Interviewer: How does a binder grip a surface where small nonpolar patches lie among charged side chains?

Designer: It has to cover those patches without stranding a charge away from water or a partner. That is the problem at this mostly helical site on the regulatory protein RecX from Ectopseudomonas mendocina. All structures and binding changes here are computed, not measured.

Interviewer: The target sequence is: MLDNPLAVRRAAMDLLARREHGRVELTRKLRKRGAPDELIDGALDRLAEEGLLSEARYLESFVAYRARAGYGPQRIREELGQRGLARGDIDQALRDSGIDWFEQLRETWQRKYAGRLPNDARERAQQGRFLAYRGYSLDMIGRLLRGCDE

The starting minibinder, 72 residues long, is: GADEERRADRTLSELFLLAFEVVAAGPGNLDYDLVAEVLRLFEELIRETEGFDADQNEAKALFRRFKLFISQ

This is the structural model for those sequences.
Amino acid sequence: MLDNPLAVRRAAMDLLARREHGRVELTRKLRKRGAPDELIDGALDRLAEEGLLSEARYLESFVAYRARAGYGPQRIREELGQRGLARGDIDQALRDSGIDWFEQLRETWQRKYAGRLPNDARERAQQGRFLAYRGYSLDMIGRLLRGCDE
Amino acid sequence: GADEERRADRTLSELFLLAFEVVAAGPGNLDYDLVAEVLRLFEELIRETEGFDADQNEAKALFRRFKLFISQ
């Protein structure tokens, strides 16, 4: 039963041992297990002070994971925002990642379209729609689909 | 209804077509009459699909990105 501080801390540590978490997600999971909000806040504040709960590490891991799956910075920003991370922290994590986002776009496009540039407006819109859905900027998509490397 | 969803799907497809026509020309070569038409269609689509969440979310995302593209 998650009705005392030690039980809540143990449950939180079990979740964190599996992977990093943001505070909002961890709160939601503990609430689902029946922990009162006051005990959750106390446990998570302590774990954050100890460095066991780190939104910075969570952001870094999330960015790397989503980028590896072919998602661009606009999609990652939206997803992290929905998870309650602060805009400034998200933008810093995207900058600190060192990812060449144009190269990520090119690789994603290569996997889907085998490098075939669109030959009419309808195909350009279809390819562009998919790449926009993956979270790449229209400027990068435009440069890619014109055949520009810059 | 189903008729409204079909109309919204066609409008969304045409919106992507026009938006990427503007994008293809590049940020230094904007056709401002076409830009205005795209922006008007975005506003109409968002209003028309107010209760339909999947296409509305995609249109809103494109609208945000399109505004950034034309303002650089």
């Amino acid at each position: 039963m998650l009705d005392n501080p030690l039980a809540v801390r143990r449950a939180a540590m079990d979740l964190l041992a599996r992977r990093e978490h943001g505070r909002v997600e961890l709160t939601r999971k503990l609430r689902k297990r029946g922990a009162p909000d006051e005990l959750i806040d106390g446990a998570l504040d302590r774990l954050a002070e100890e460095g066991l709960l780190s939104e910075a590490r969570y952001l870094e891991s999330f960015v790397a994971y989503r980028a590896r799956a072919g998602y661009g910075p606009q999609r990652i920003r939206e997803e992290l925002g929905q998870r309650g991370l602060a805009r400034g922290d998200i933008d810093q994590a995207l900058r600190d990642s060192g990812i060449d986002w144009f190269e990520q776009l090119r690789e994603t496009w290569q996997r889907k379209y085998a490098g075939r540039l669109p030959n009419d407006a309808r195909e350009r819109a279809q390819q562009g729609r998919f790449l926009a859905y993956r979270g790449y900027s229209l400027d990068m998509i435009g440069r890619l689909l014109r055949g520009c490397d810059e | 209804g189903a008729d409204e969803e079909r109309r919204a799907d066609r409008t969304l497809s045409e919106l992507f077509l026009l938006a990427f026509e503007v994008v293809a020309a590049g940020p230094g070569n904007l056709d401002y009459d076409l830009v205005a038409e795209v922006l008007r269609l975005f506003e109409e689509l968002i209003r028309e699909t107010e209760g339909f969440d999947a296409d509305q979310n995609e249109a809103k995302a494109l609208f945000r990105r399109f505004k950034l593209f034309i303002s650089q």

Do L12->Y, V23->I, G26->Q and Q72->K together reduce the binder's affinity?

Designer: Yes, predicted affinity falls sharply. Originally, L12 rests against target R129, V23 against target L138, and Q72 hydrogen-bonds to target D139, while G26 only grazes the surface. The candidate has no reliable bound arrangement, so I cannot single out a substitution.

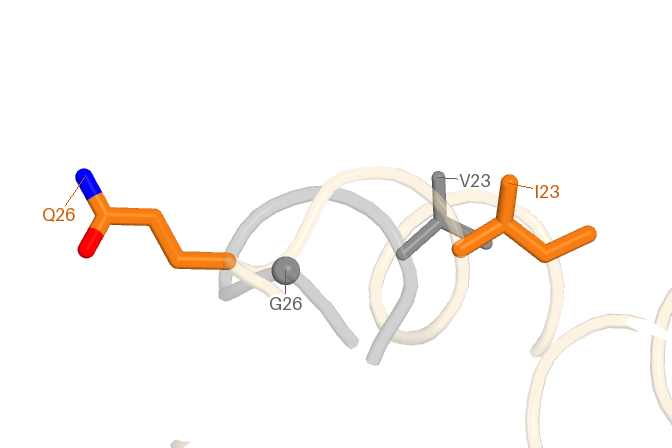
V23->I and G26->Q, with the old binder overlaid on the new pose, old side chains gray and new ones orange; target residues, otherwise blue, are too distant to appear. Dashes in these pictures mark polar contacts in a single prediction; some don't hold up in repeat predictions, and the text doesn't count them.

Interviewer: Is L17->M with V23->W an upgrade?

Designer: No, a large predicted downgrade. Both sit in the binder's first helix, where L17 covers target A121 and A125. Tryptophan may be too bulky for valine's place beside target L138, but without a trustworthy pose that is conjecture.

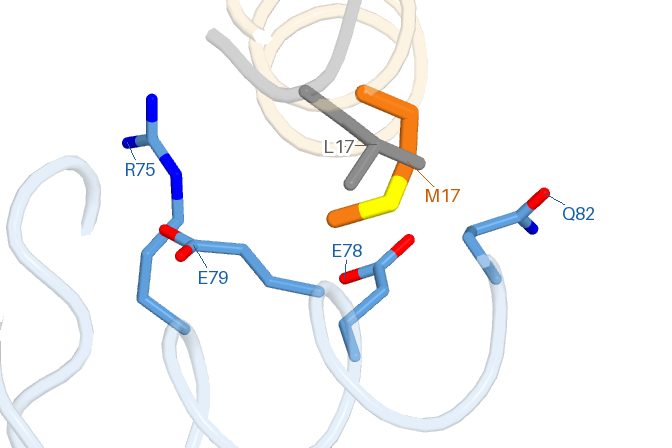
L17->M, with the old binder overlaid on the new pose, beside target R75, E78, E79 and Q82.

Interviewer: Does the candidate with S13->Y, F20->V, E58->D and R65->Y still hold on as well?

Designer: No, it is predicted to hold on far less well, and no convincing complex emerges. In the starting binder, F20 covers target A125, G128, L138 and I141, while E58 and R65 form salt bridges with target R129 and E78, respectively. Disturbing any of these could contribute.

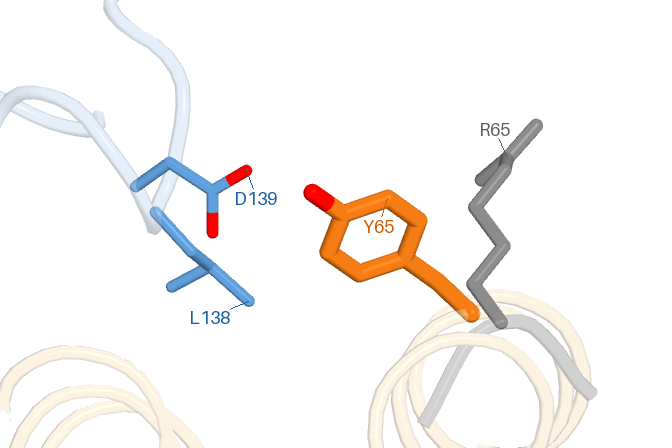
R65->Y, with the old binder overlaid on the new pose, beside target L138 and D139.

Interviewer: Is S13->Y with R65->Q favourable or unfavourable for binding?

Designer: Strongly unfavourable in the model, with no dependable pose. Glutamine lacks the charge that R65, in the third helix, offers target E78. Tyrosine might also crowd target R129, which S13 only brushes, so the blame stays open.

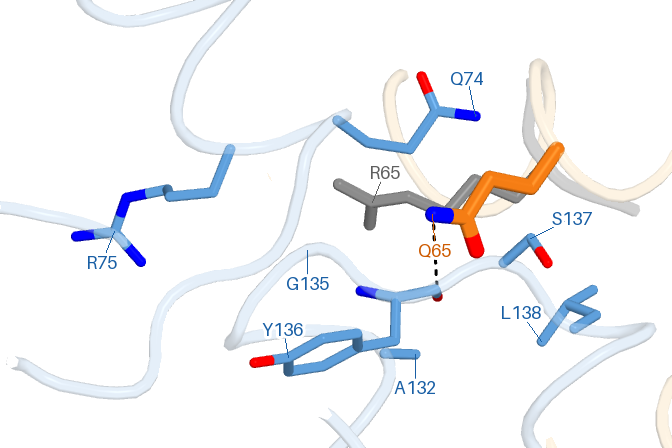
R65->Q among target Q74, R75, A132 and L138.

Interviewer: Does L68->E reduce affinity?

Designer: Yes, computed affinity drops steeply, so the starting design remains the current lead. L68 has no stable contact; the glutamate hydrogen-bonds to target Q74 but approaches the negative target E78. Binder L12 and F20 also lose packing, although D9 and S13 gain bonds to target R129. Repulsion and lost packing may outweigh those gains in this setting.

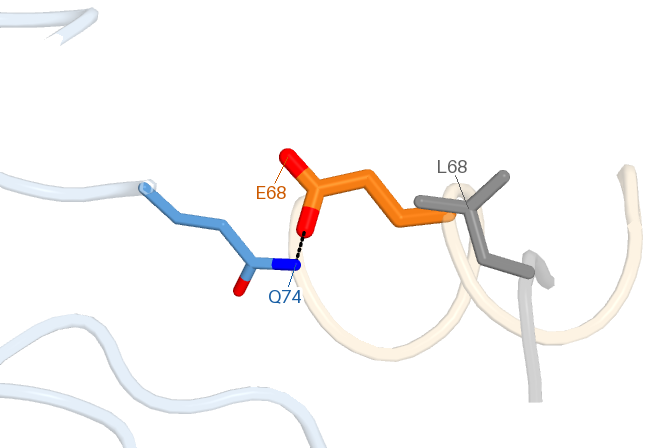
L68->E beside target Q74.

Interviewer: Is A24->E an upgrade?

Designer: Yes, a predicted upgrade, and it becomes the current lead. This first-helix alanine merely leans on target R124, whereas glutamate forms salt bridges with both R124 and R146. Charge pairing plausibly helps, though the pose also shifts: binder D9 and S13 engage target R129, and F20 gives up some packing.

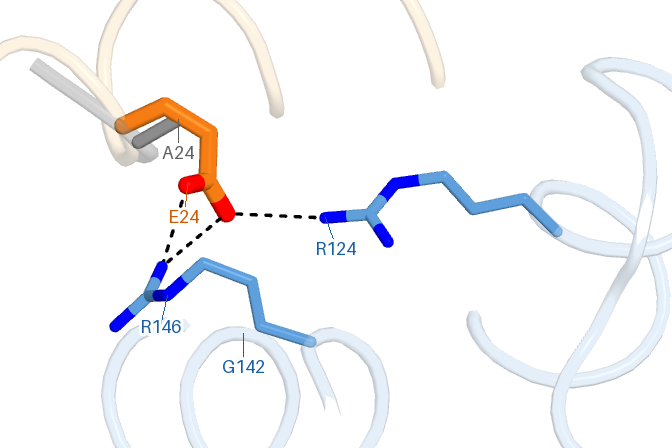
A24->E, with the old binder overlaid on the new pose, beside target R124, G142 and R146.

Interviewer: With E58->W and F66->V, does the binder hold on as well as before?

Designer: No, its modelled hold is much weaker, and its placement is uncertain. Tryptophan cannot replace E58's salt bridge to target R129, and valine may fall short of target L138, which F66 reaches. Either could matter.

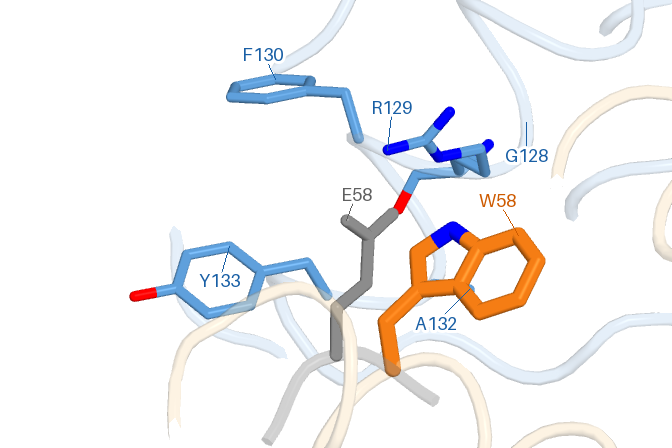
E58->W near target R129, A132 and Y133.

Interviewer: Is L68->E favourable or unfavourable now that E24 is present?

Designer: Neither; it looks neutral in the prediction and is not kept. Both side chains lie against target Q74. Glutamate again nears target E78, and binder E24 loses its bridge to target R124. The contacts do not explain the milder result, but the surrounding design evidently matters.

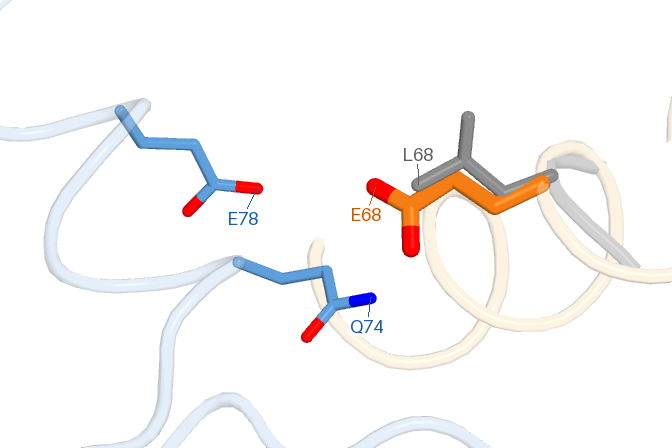
L68->E beside target Q74 and E78.

Interviewer: Does E24->Y reduce affinity?

Designer: No, predicted affinity seems steady, and E24 stays. Tyrosine trades the salt bridges for packing against target R124 and R146, plus a backbone hydrogen bond to the latter. Aromatic rings often lie well against arginine, so a negative charge seems optional here.

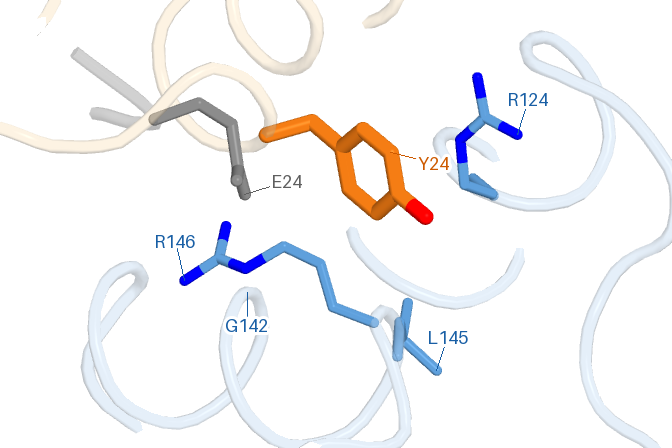
E24->Y near target R124, G142, L145 and R146.

Interviewer: Is S13->D with E24->A an upgrade?

Designer: No, a predicted downgrade. Aspartate replaces serine's hydrogen bond to target R129 with salt bridges to target R122 and R129, but alanine surrenders E24's bridges. Undoing the helpful A24->E may be the cost, though this pair does not isolate it.

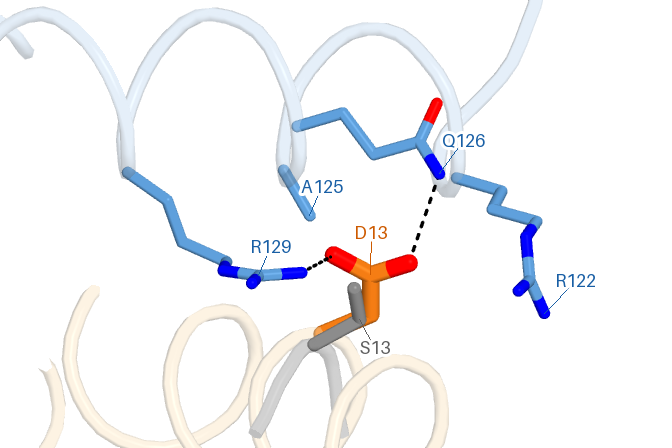
S13->D among target R122, A125, Q126 and R129.

Interviewer: Does the candidate with E24->Y and R65->N still hold on as well?

Designer: Yes, about as well in the model, leaving the current lead unchanged. Y24 again lies against the target arginines. Asparagine loses R65's bridge to target E78, but hydrogen-bonds to target Q74 and still touches L138. The pose shifts and binder F20 gains packing, which may compensate.

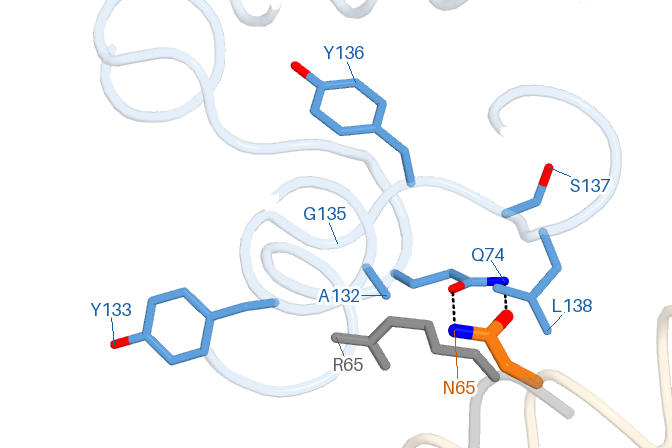
R65->N among target Q74, A132, Y136 and L138.

Interviewer: State whether F20->D, N57->L, A61->Y and R65->H together are favourable or unfavourable.

Designer: Very unfavourable, by prediction, with no credible docking arrangement. Aspartate puts a charge where F20 meets target R124, I141 and G142, and tyrosine might crowd target Y133, which A61 touches and N57 skims. R65's salt bridge is also at risk, so the causes are entangled.

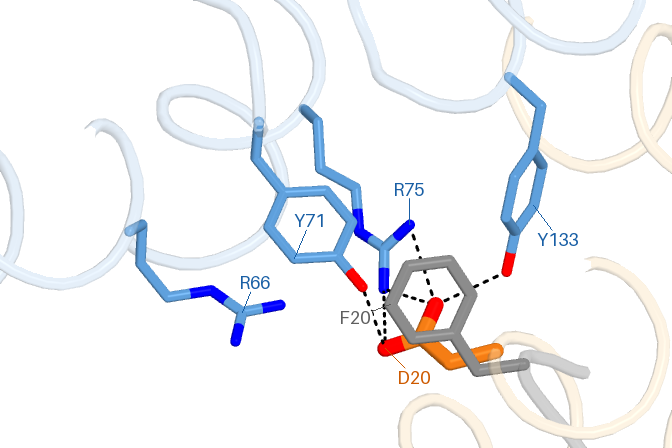
F20->D, with the old binder overlaid on the new pose, beside target R66, Y71, R75 and Y133.

Interviewer: Do N57->D and A61->V reduce affinity?

Designer: No, predicted affinity increases, and both third-helix substitutions join the current lead. Valine keeps alanine's contact with target Y133 and may fit the ring more snugly, while D57 has no lasting contact. Elsewhere, binder E14 and L17 pick up target R122. The credit belongs to the pair.

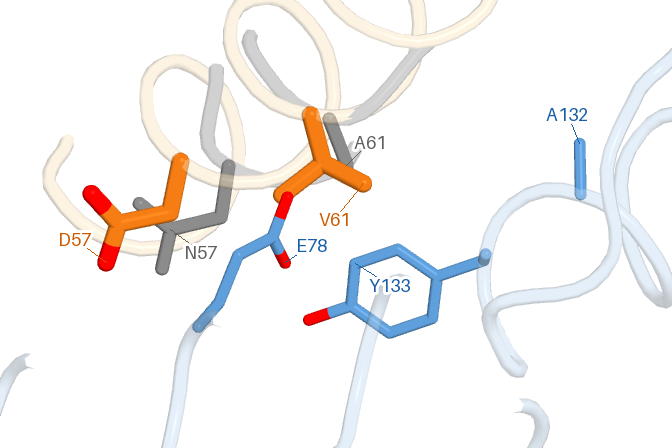
A61->V and N57->D with target E78, A132 and Y133.

Interviewer: Is combining F20->M, E24->A, R65->N and L68->R an upgrade?

Designer: No, more of a predicted sidegrade, and it is not carried forward. Methionine exchanges F20's broad packing for target L138, and the bridges from E24 and R65 disappear. In possible compensation, N65 hydrogen-bonds to the target backbone at Y136 and L138, while R68 bonds to target Q74 and D91, albeit near the positive R77 and R87.

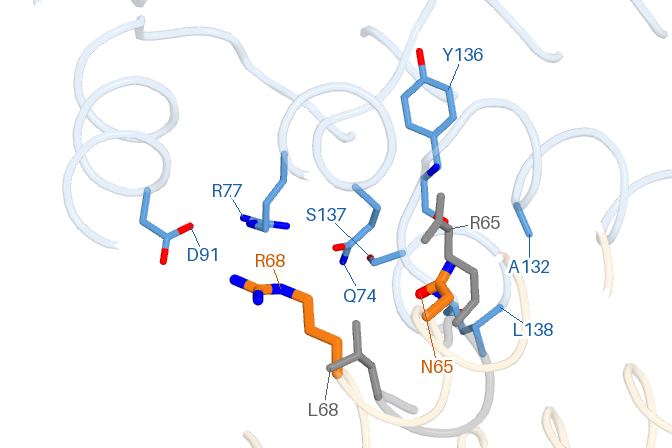
R65->N and L68->R with target Q74, R77, D91, Y136 and L138.

Interviewer: With E14->R, F20->M, D33->P and L68->E, does the binder hold on as well as before?

Designer: Yes, and slightly better in the model, so this becomes the current lead. R14 loses the bridge to target R122, M20 settles on target L138, and position 33, in the second helix, stays out of contact. E68 touches target Q74, still near E78. Binder D57 gains a hydrogen bond to target Y133 and V23 reaches target D139, while E24 loses its bridge to target R124. These exchanges reveal no single cause.

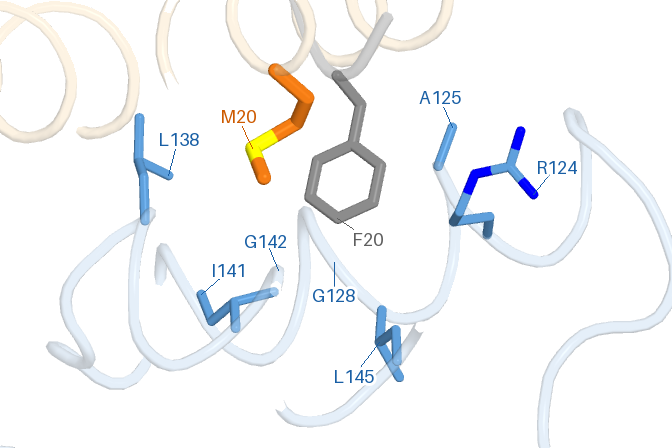
F20->M among target R124, A125, G128, L138 and I141.

Interviewer: Which candidate is best overall?

Designer: That one, which is predicted to bind far better than the start. It carries E14->R, F20->M, A24->E, D33->P, N57->D, A61->V and L68->E, and reads: GADEERRADRTLSRLFLLAMEVVEAGPGNLDYPLVAEVLRLFEELIRETEGFDADQDEAKVLFRRFKEFISQ

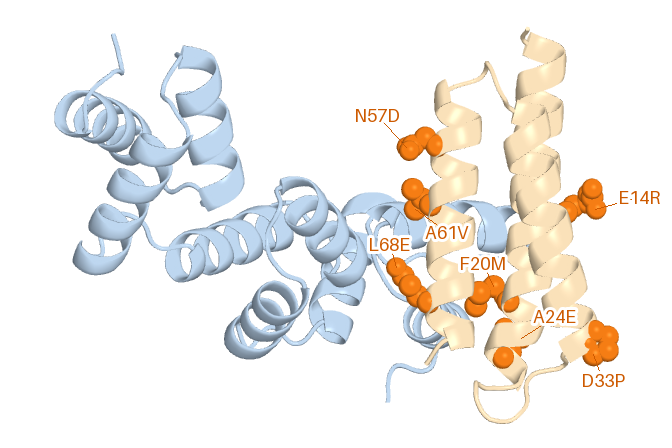
The final complex, with the target pale blue, the binder pale orange and side chains that differ from the start as orange spheres.

Interviewer: What does this target want from a binder?

Designer: The predictions favour nonpolar packing from the first and third helices, bordered by complementary charges. Binder F16 and L17 cover the area around target A125, while M20, V23 and F66 surround target L138. Acidic D9 and E58, with hydrogen-bonding S13, engage target R129. Basic R64 and R65 meet target E78, though asparagine at 65 is tolerated in some combinations.

They also favour aspartate at 57 together with valine at 61 beside target Y133, and glutamate or tyrosine at 24, although the final pose does without E24's salt bridges. They caution against combinations that shrink or charge the nonpolar residues at 20 and 66, or put large aromatics at 13, 23, 58 or 61. Glutamate at 68 ranges from very costly to tolerated, so it needs judging within each design.